# Fitting a helical minibinder to a probable Fe(2+)-trafficking protein

The site on the probable Fe(2+)-trafficking protein of Koribacter versatilis poses a mixed chemical problem. Aromatic and aliphatic side chains lie among charged residues and loops with exposed backbone. A binder has to cover the greasy surface without leaving nearby polar groups cut off from both water and a hydrogen-bond partner.

Target sequence: MAHMVKCVKLGREAEGLEEPPFDSELGQKIYNNVSAEAWRGWTEHQKMLLNEYRLQPWKKEHQEFLVQQMEAYFFGEGSEAPKEFVPPSH

Starting minibinder, 83 residues: SAAKRAERRFGFQILIQALALPRDRFLADPGLFDRMMREMAEADADNPDVTPAVRARDERRMQAVINSPDPEREARRVIRELR

All structures and binding verdicts here are predictions from a modelled interface, not measurements. Each candidate makes one or more replacements in the running best, initially the starting design, and is compared with it. Replacements are always in the binder, and target residues are identified as such.

## Helix 1 and the central surface

The G11T/A18Y candidate, with both replacements in helix 1, is predicted to bind far more weakly. G11 has a backbone hydrogen bond to target Q63, which threonine only grazes. A18 rests against target P57, while tyrosine also reaches target L66 and hydrogen-bonds to target Q46, which loses its bond to binder Q17. The ring may be crowding a space suited to a small residue, though its effect is not isolated.

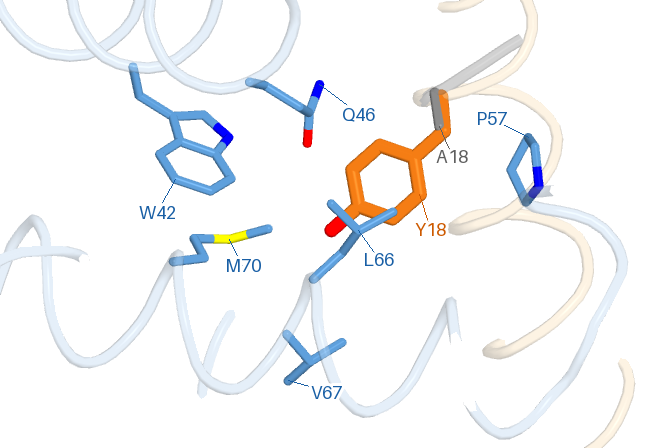
A18Y, with the old side chain in gray, the new one in orange and target residues including Q46, P57 and L66 in blue. Only one of the repeated predictions is pictured each time, with dashes for its possible hydrogen bonds; the text counts only contacts that most of the models share.

With G11H/Q13N, the modelled interaction gets slightly weaker. Histidine lies against target K60 and Q63 but gives up glycine's backbone bond. Asparagine keeps the hydrogen bond to the backbone of target D23, though the shorter amide no longer packs against that residue. Binder F10 also loses touch with target F22, so several small losses may outweigh the new contact.

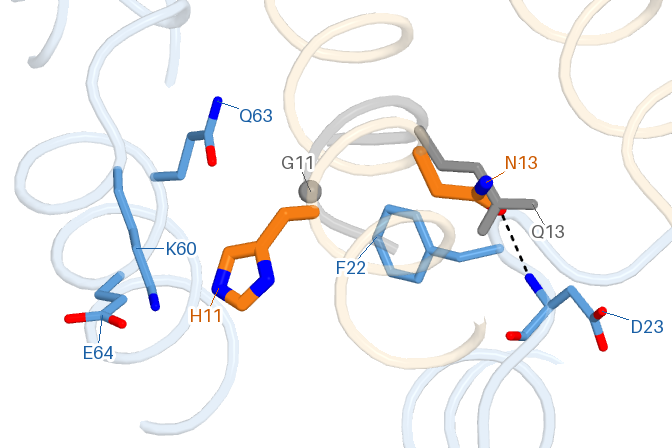
G11H and Q13N beside target F22, D23, K60 and Q63.

Q17P/I79V is predicted to impair binding. Q17 in helix 1 touches target F22 and W39 and hydrogen-bonds to target Q46, and proline maintains none of this. Proline also lacks the backbone NH that a helix uses. Position 79 in helix 4 only skims target P21 before and after, making position 17 the likelier cause.

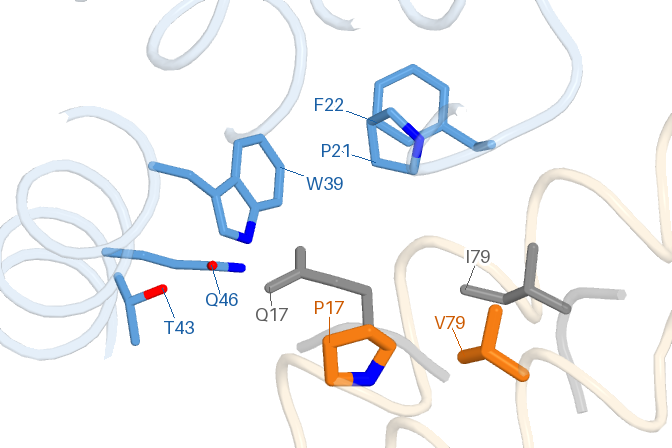
Q17P and I79V with target P21, F22, W39 and Q46.

The L15Y/A18W candidate is expected to be a far weaker binder. In the running best, L15 lies against target P57 and W58, and A18 shares target P57. The candidate cannot be placed reliably on the target, so there are no new contacts to interpret. Excess bulk is a plausible cause, consistent with the earlier tyrosine at position 18.

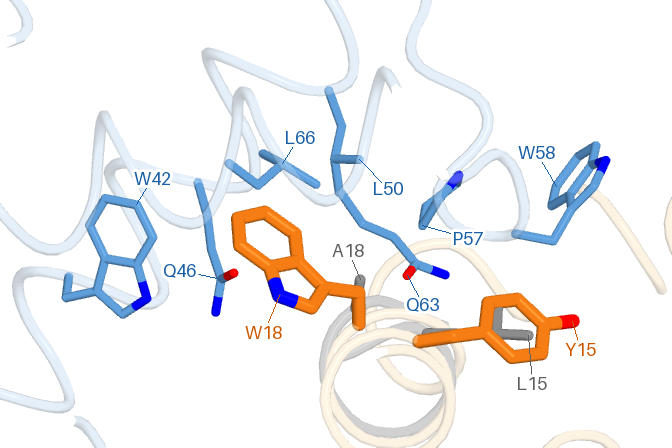
L15Y and A18W with target Q46, L50, P57 and W58.

L15F/Q17R is predicted to improve binding slightly. Phenylalanine keeps leucine's contacts with target P57 and W58 and extends to target Q63. Arginine stays against target F22 and W39, trading the bond to target Q46 for one to the backbone of target P21. Rings pack well against proline and tryptophan, and arginine combines reach with hydrogen-bond donors, so either could contribute. This candidate becomes the running best.

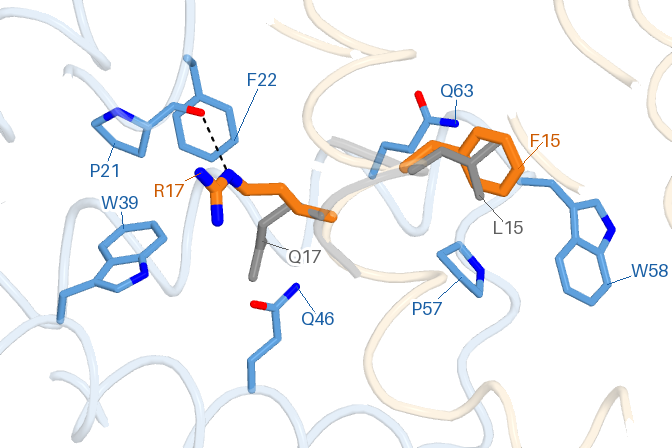
L15F and Q17R among target P21, F22, W39, P57, W58 and Q63.

F15I/L21I leaves the modelled interaction about the same and is not kept. Isoleucine at 15 retains only target W58, while at 21, further along helix 1, it meets target T43, Q46, K47 and L50 just as leucine does. New contacts from binder A18 to target L50 and from binder F26 to target W58 may make up for the missing ring.

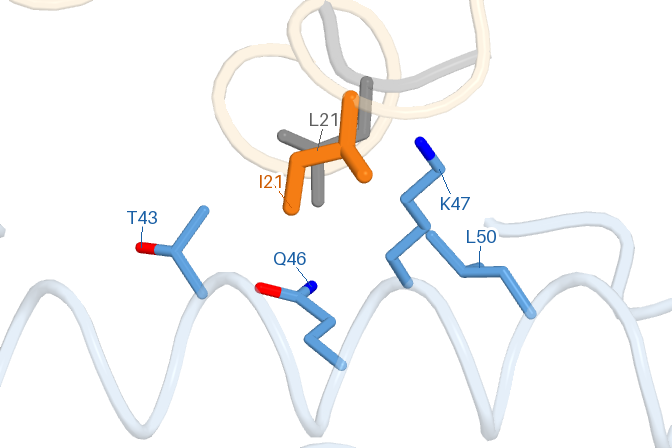
L21I beside target T43, Q46, K47 and L50.

On its own, G11L is predicted to be harmless, with no clear gain. Leucine settles against target K60 and Q63, where glycine now makes only glancing contact with the latter. Meanwhile binder E7 loses its salt bridge to target K60 and binder I14 leaves target L66, so gains and losses may cancel. The running best keeps its glycine.

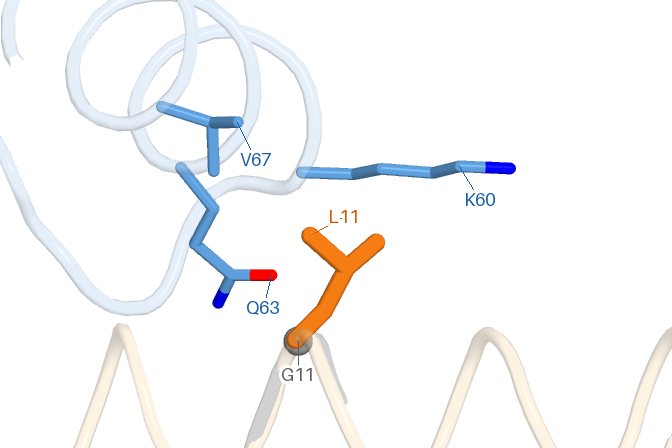
G11L near target K60, Q63 and V67.

R17F/L32I is predicted to bind about as tightly as the running best, which stays in place. Phenylalanine cannot make arginine's bond to the backbone of target P21, but it covers target F22, W39, T43 and Q46. In helix 2, isoleucine at 32 makes fuller contact with target W58. Broad nonpolar contact may be able to stand in for the lost bond.

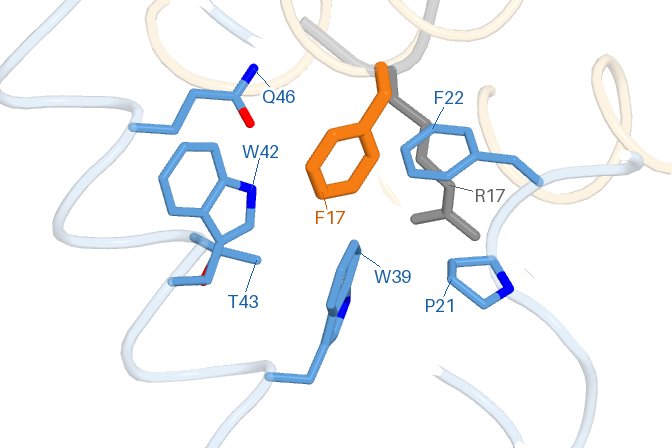
R17F with target P21, F22, W39, T43 and Q46.

G11Y/E39A also makes little difference to predicted binding and is set aside. Tyrosine spreads across target K60, Q63, E64 and V67, while alanine in helix 2 removes the hydrogen bond from binder E39 to target W58. Position 11 appears to have room for a ring, although two neutral changes cannot be told apart from two that offset each other.

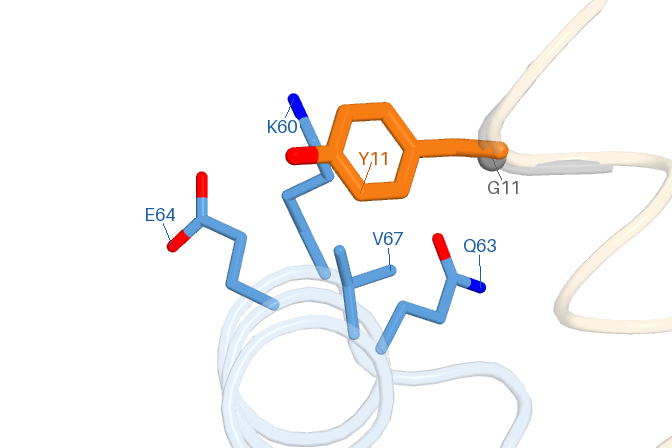
G11Y alongside target K60, Q63, E64 and V67.

## Helices 1 and 4 at the target's acidic loop

The G11L/R76Q candidate is predicted to bind more tightly. Leucine again meets target K60 and Q63. In helix 4, R76 forms a salt bridge with target E19, whereas glutamine lies against that residue and hydrogen-bonds to the backbone of target P20. Nearby, binder I79 gains contact with target F22. Since G11L alone is neutral, the gain points to R76Q, at least in the company of L11. Both replacements enter the running best.

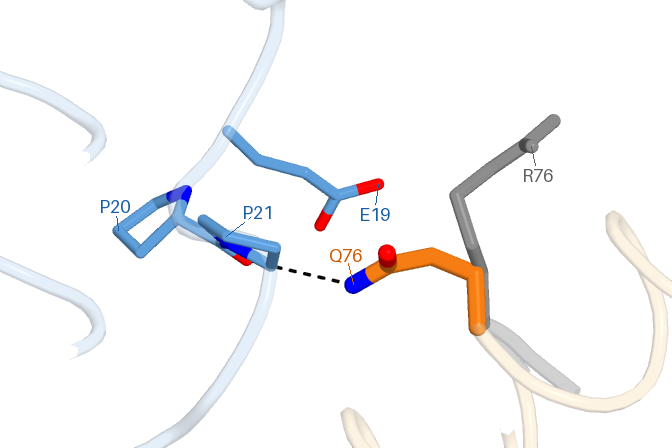
R76Q beside target E19, P20 and P21.

The modelled interaction gets far weaker with F10Y/L11S. F10 in helix 1 touches target F22, S24, L26 and V67, and tyrosine loses the last two. Serine at 11 only brushes the residues that leucine covers. A hydroxyl may be unwelcome in the greasy patch around position 10, a likelier explanation than size at the fairly tolerant position 11, but the two changes are not separated.

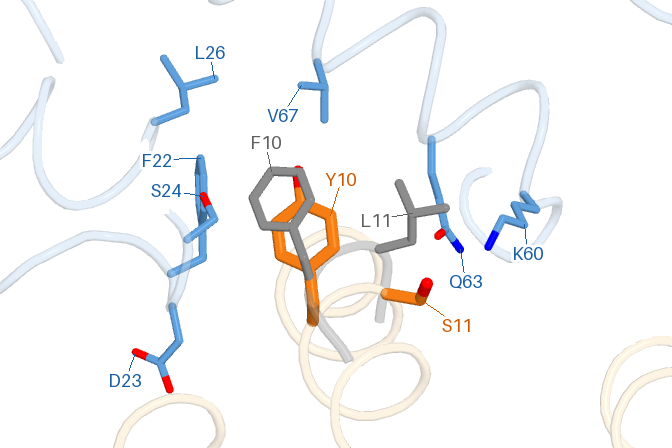
F10Y and L11S with target F22, S24, L26, K60, Q63 and V67.

Q76V/I79F, both in helix 4, is predicted to be very harmful. Valine has no side-chain donor for the backbone of target P20 and makes no lasting contact. Phenylalanine at 79 adds target P21 to the existing contact with target F22, yet binder R9 loses its bond to the backbone of target D23. Extra bulk seems a poor substitute for hydrogen bonds along this loop.

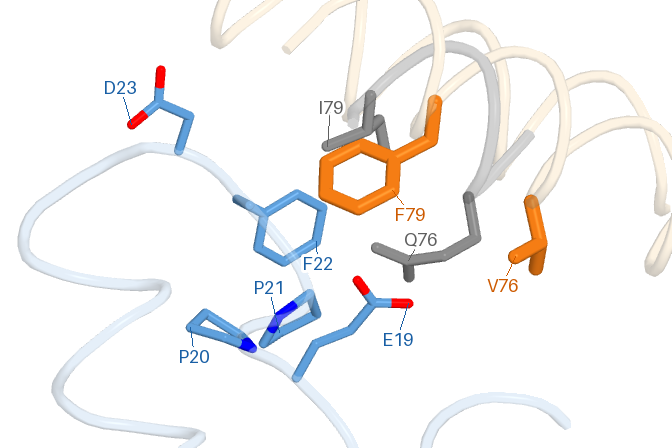
Q76V and I79F along target E19, P20, P21, F22 and D23.

Back in helix 1, the F15W/R17K candidate is expected to be a much weaker binder. Tryptophan touches target P57, W58 and Q63 as phenylalanine does, but binder A18 loses target P57. Lysine stays with target F22 and W39 and loses target P21, backbone bond included. That bond also disappears in the neutral R17F candidate, so the contacts do not readily explain so large a drop.

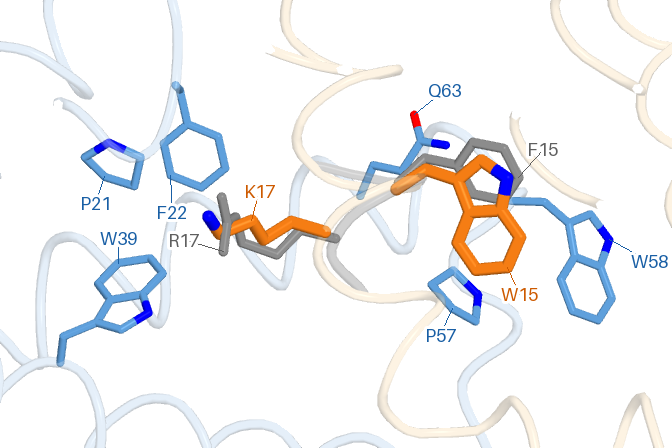
F15W and R17K among target P21, F22, W39, P57, W58 and Q63.

## The ends of helix 1 and the flanking target loops

P22Q, toward the far end of helix 1, is predicted to be helpful. Proline hardly reaches target L50, while glutamine lies against target L50 and P57 and hydrogen-bonds to the backbone of target L55. Binder R25 bonds to that backbone too, and binder I14 and A18 gain target L66 and L50, respectively. The benefit may come from the new amide, from relieving the helix of a proline, or from both. The running best now includes Q22.

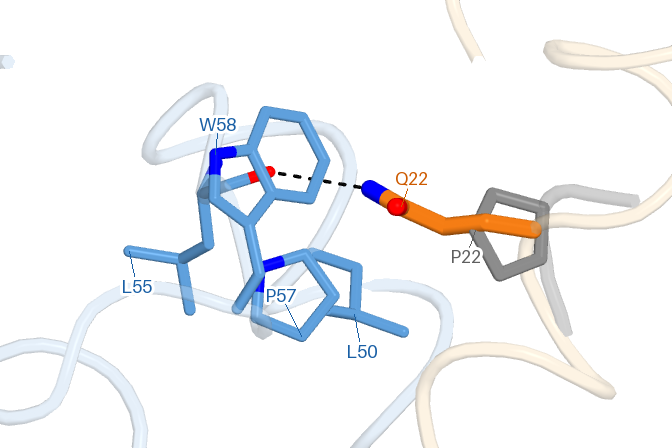
P22Q with target L50, L55, P57 and W58.

Reversing a charge near the start of helix 1 with E7R leaves predicted binding essentially unchanged. Glutamate forms a salt bridge with target K60 but sits near the like-charged target E64, and arginine pairs with the latter instead. With both charges on offer, this edge apparently accepts either sign. The replacement is not carried forward.

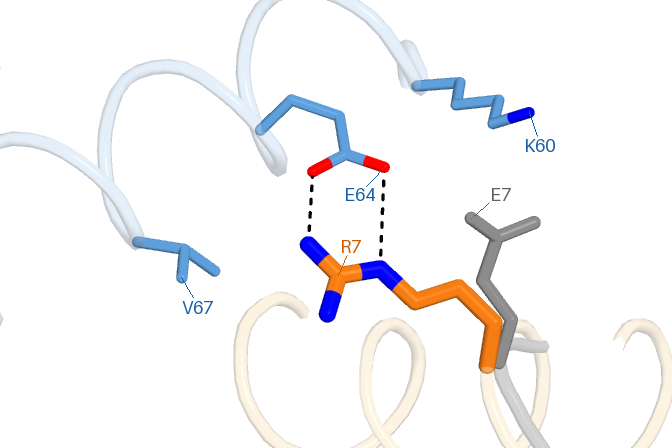
E7R near target K60, E64 and V67.

R17V/R80H is predicted to bind more weakly. Valine only skims target F22 and Q46, losing arginine's hold on target P21 and W39. In helix 4, histidine turns the salt bridge with target E19 into a hydrogen bond and close contact. Either change could matter, but the result echoes proline at 17 and suggests that short side chains cannot span the gap there.

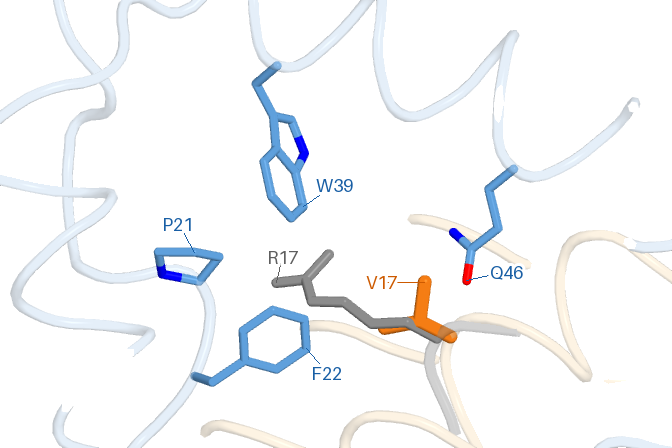
R17V with target P21, F22, W39 and Q46.

With R25A/Q76R, the modelled interaction holds about level, and the running best is unchanged. Alanine, late in helix 1, drops the bond from R25 to the backbone of target L55. Arginine at 76 loses the bond to target P20 and only grazes target E19. The contacts do not explain why these losses cost so little, and the earlier advantage of Q76 may depend on its surroundings.

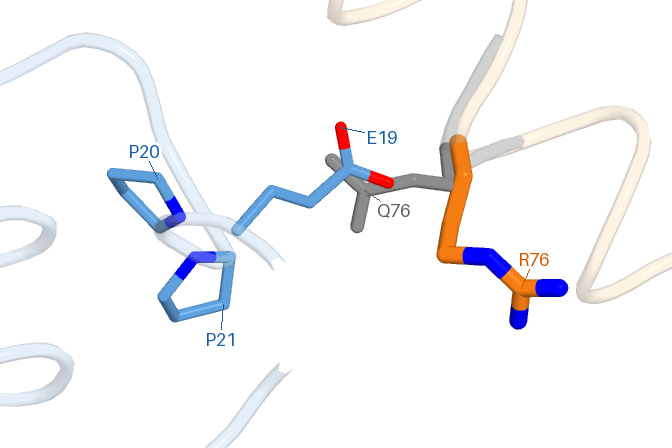
Q76R beside target E19, P20 and P21.

## The whole interface

The best design overall carries G11L/L15F/Q17R/P22Q/R76Q. It is expected to be a far stronger binder than the starting design, and its interface is modelled with confidence.

Final sequence: SAAKRAERRFLFQIFIRALALQRDRFLADPGLFDRMMREMAEADADNPDVTPAVRARDERRMQAVINSPDPEREAQRVIRELR

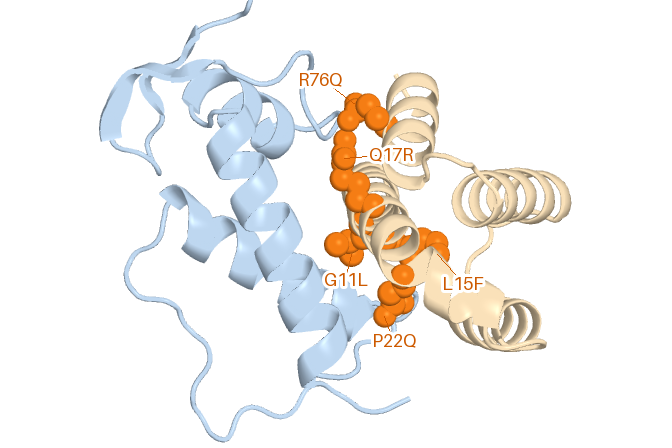
The final complex, with the target in pale blue, the binder in pale orange and the side chains of G11L/L15F/Q17R/P22Q/R76Q as orange spheres.

The predictions favor a binder whose helix 1 carries most of the interface on a nonpolar face. Phenylalanine at 10 and isoleucine at 14 cover the patch around target F22 and V67. Phenylalanine or a branched aliphatic residue at 15 meets target W58, supported by binder F26, M36 and M40. Alanine suits position 18, and leucine or isoleucine suits 21. Position 17 appears to need a side chain that reaches target F22 and W39, such as arginine or phenylalanine, though reach alone does not rescue the lysine candidate.

Around that face, the predictions favor side chains that hydrogen-bond to the target's loop backbone. Glutamine at 22, bonding to target L55, is the clearest case. Glutamine at 76, bonding to target P20, has more conditional support, and binder R9 and Q13 engage target D23 in the same way. Position 7 accepts either charge, and position 11 accommodates glycine, leucine or tyrosine.

The modelled outcomes argue against large rings at 18, proline or valine at 17, and proline at 22. They also cast doubt on tyrosine at 10, tyrosine or tryptophan at 15, and valine at 76 together with phenylalanine at 79. Apart from position 22, these warnings come from paired replacements, so the blame on any single residue remains an inference.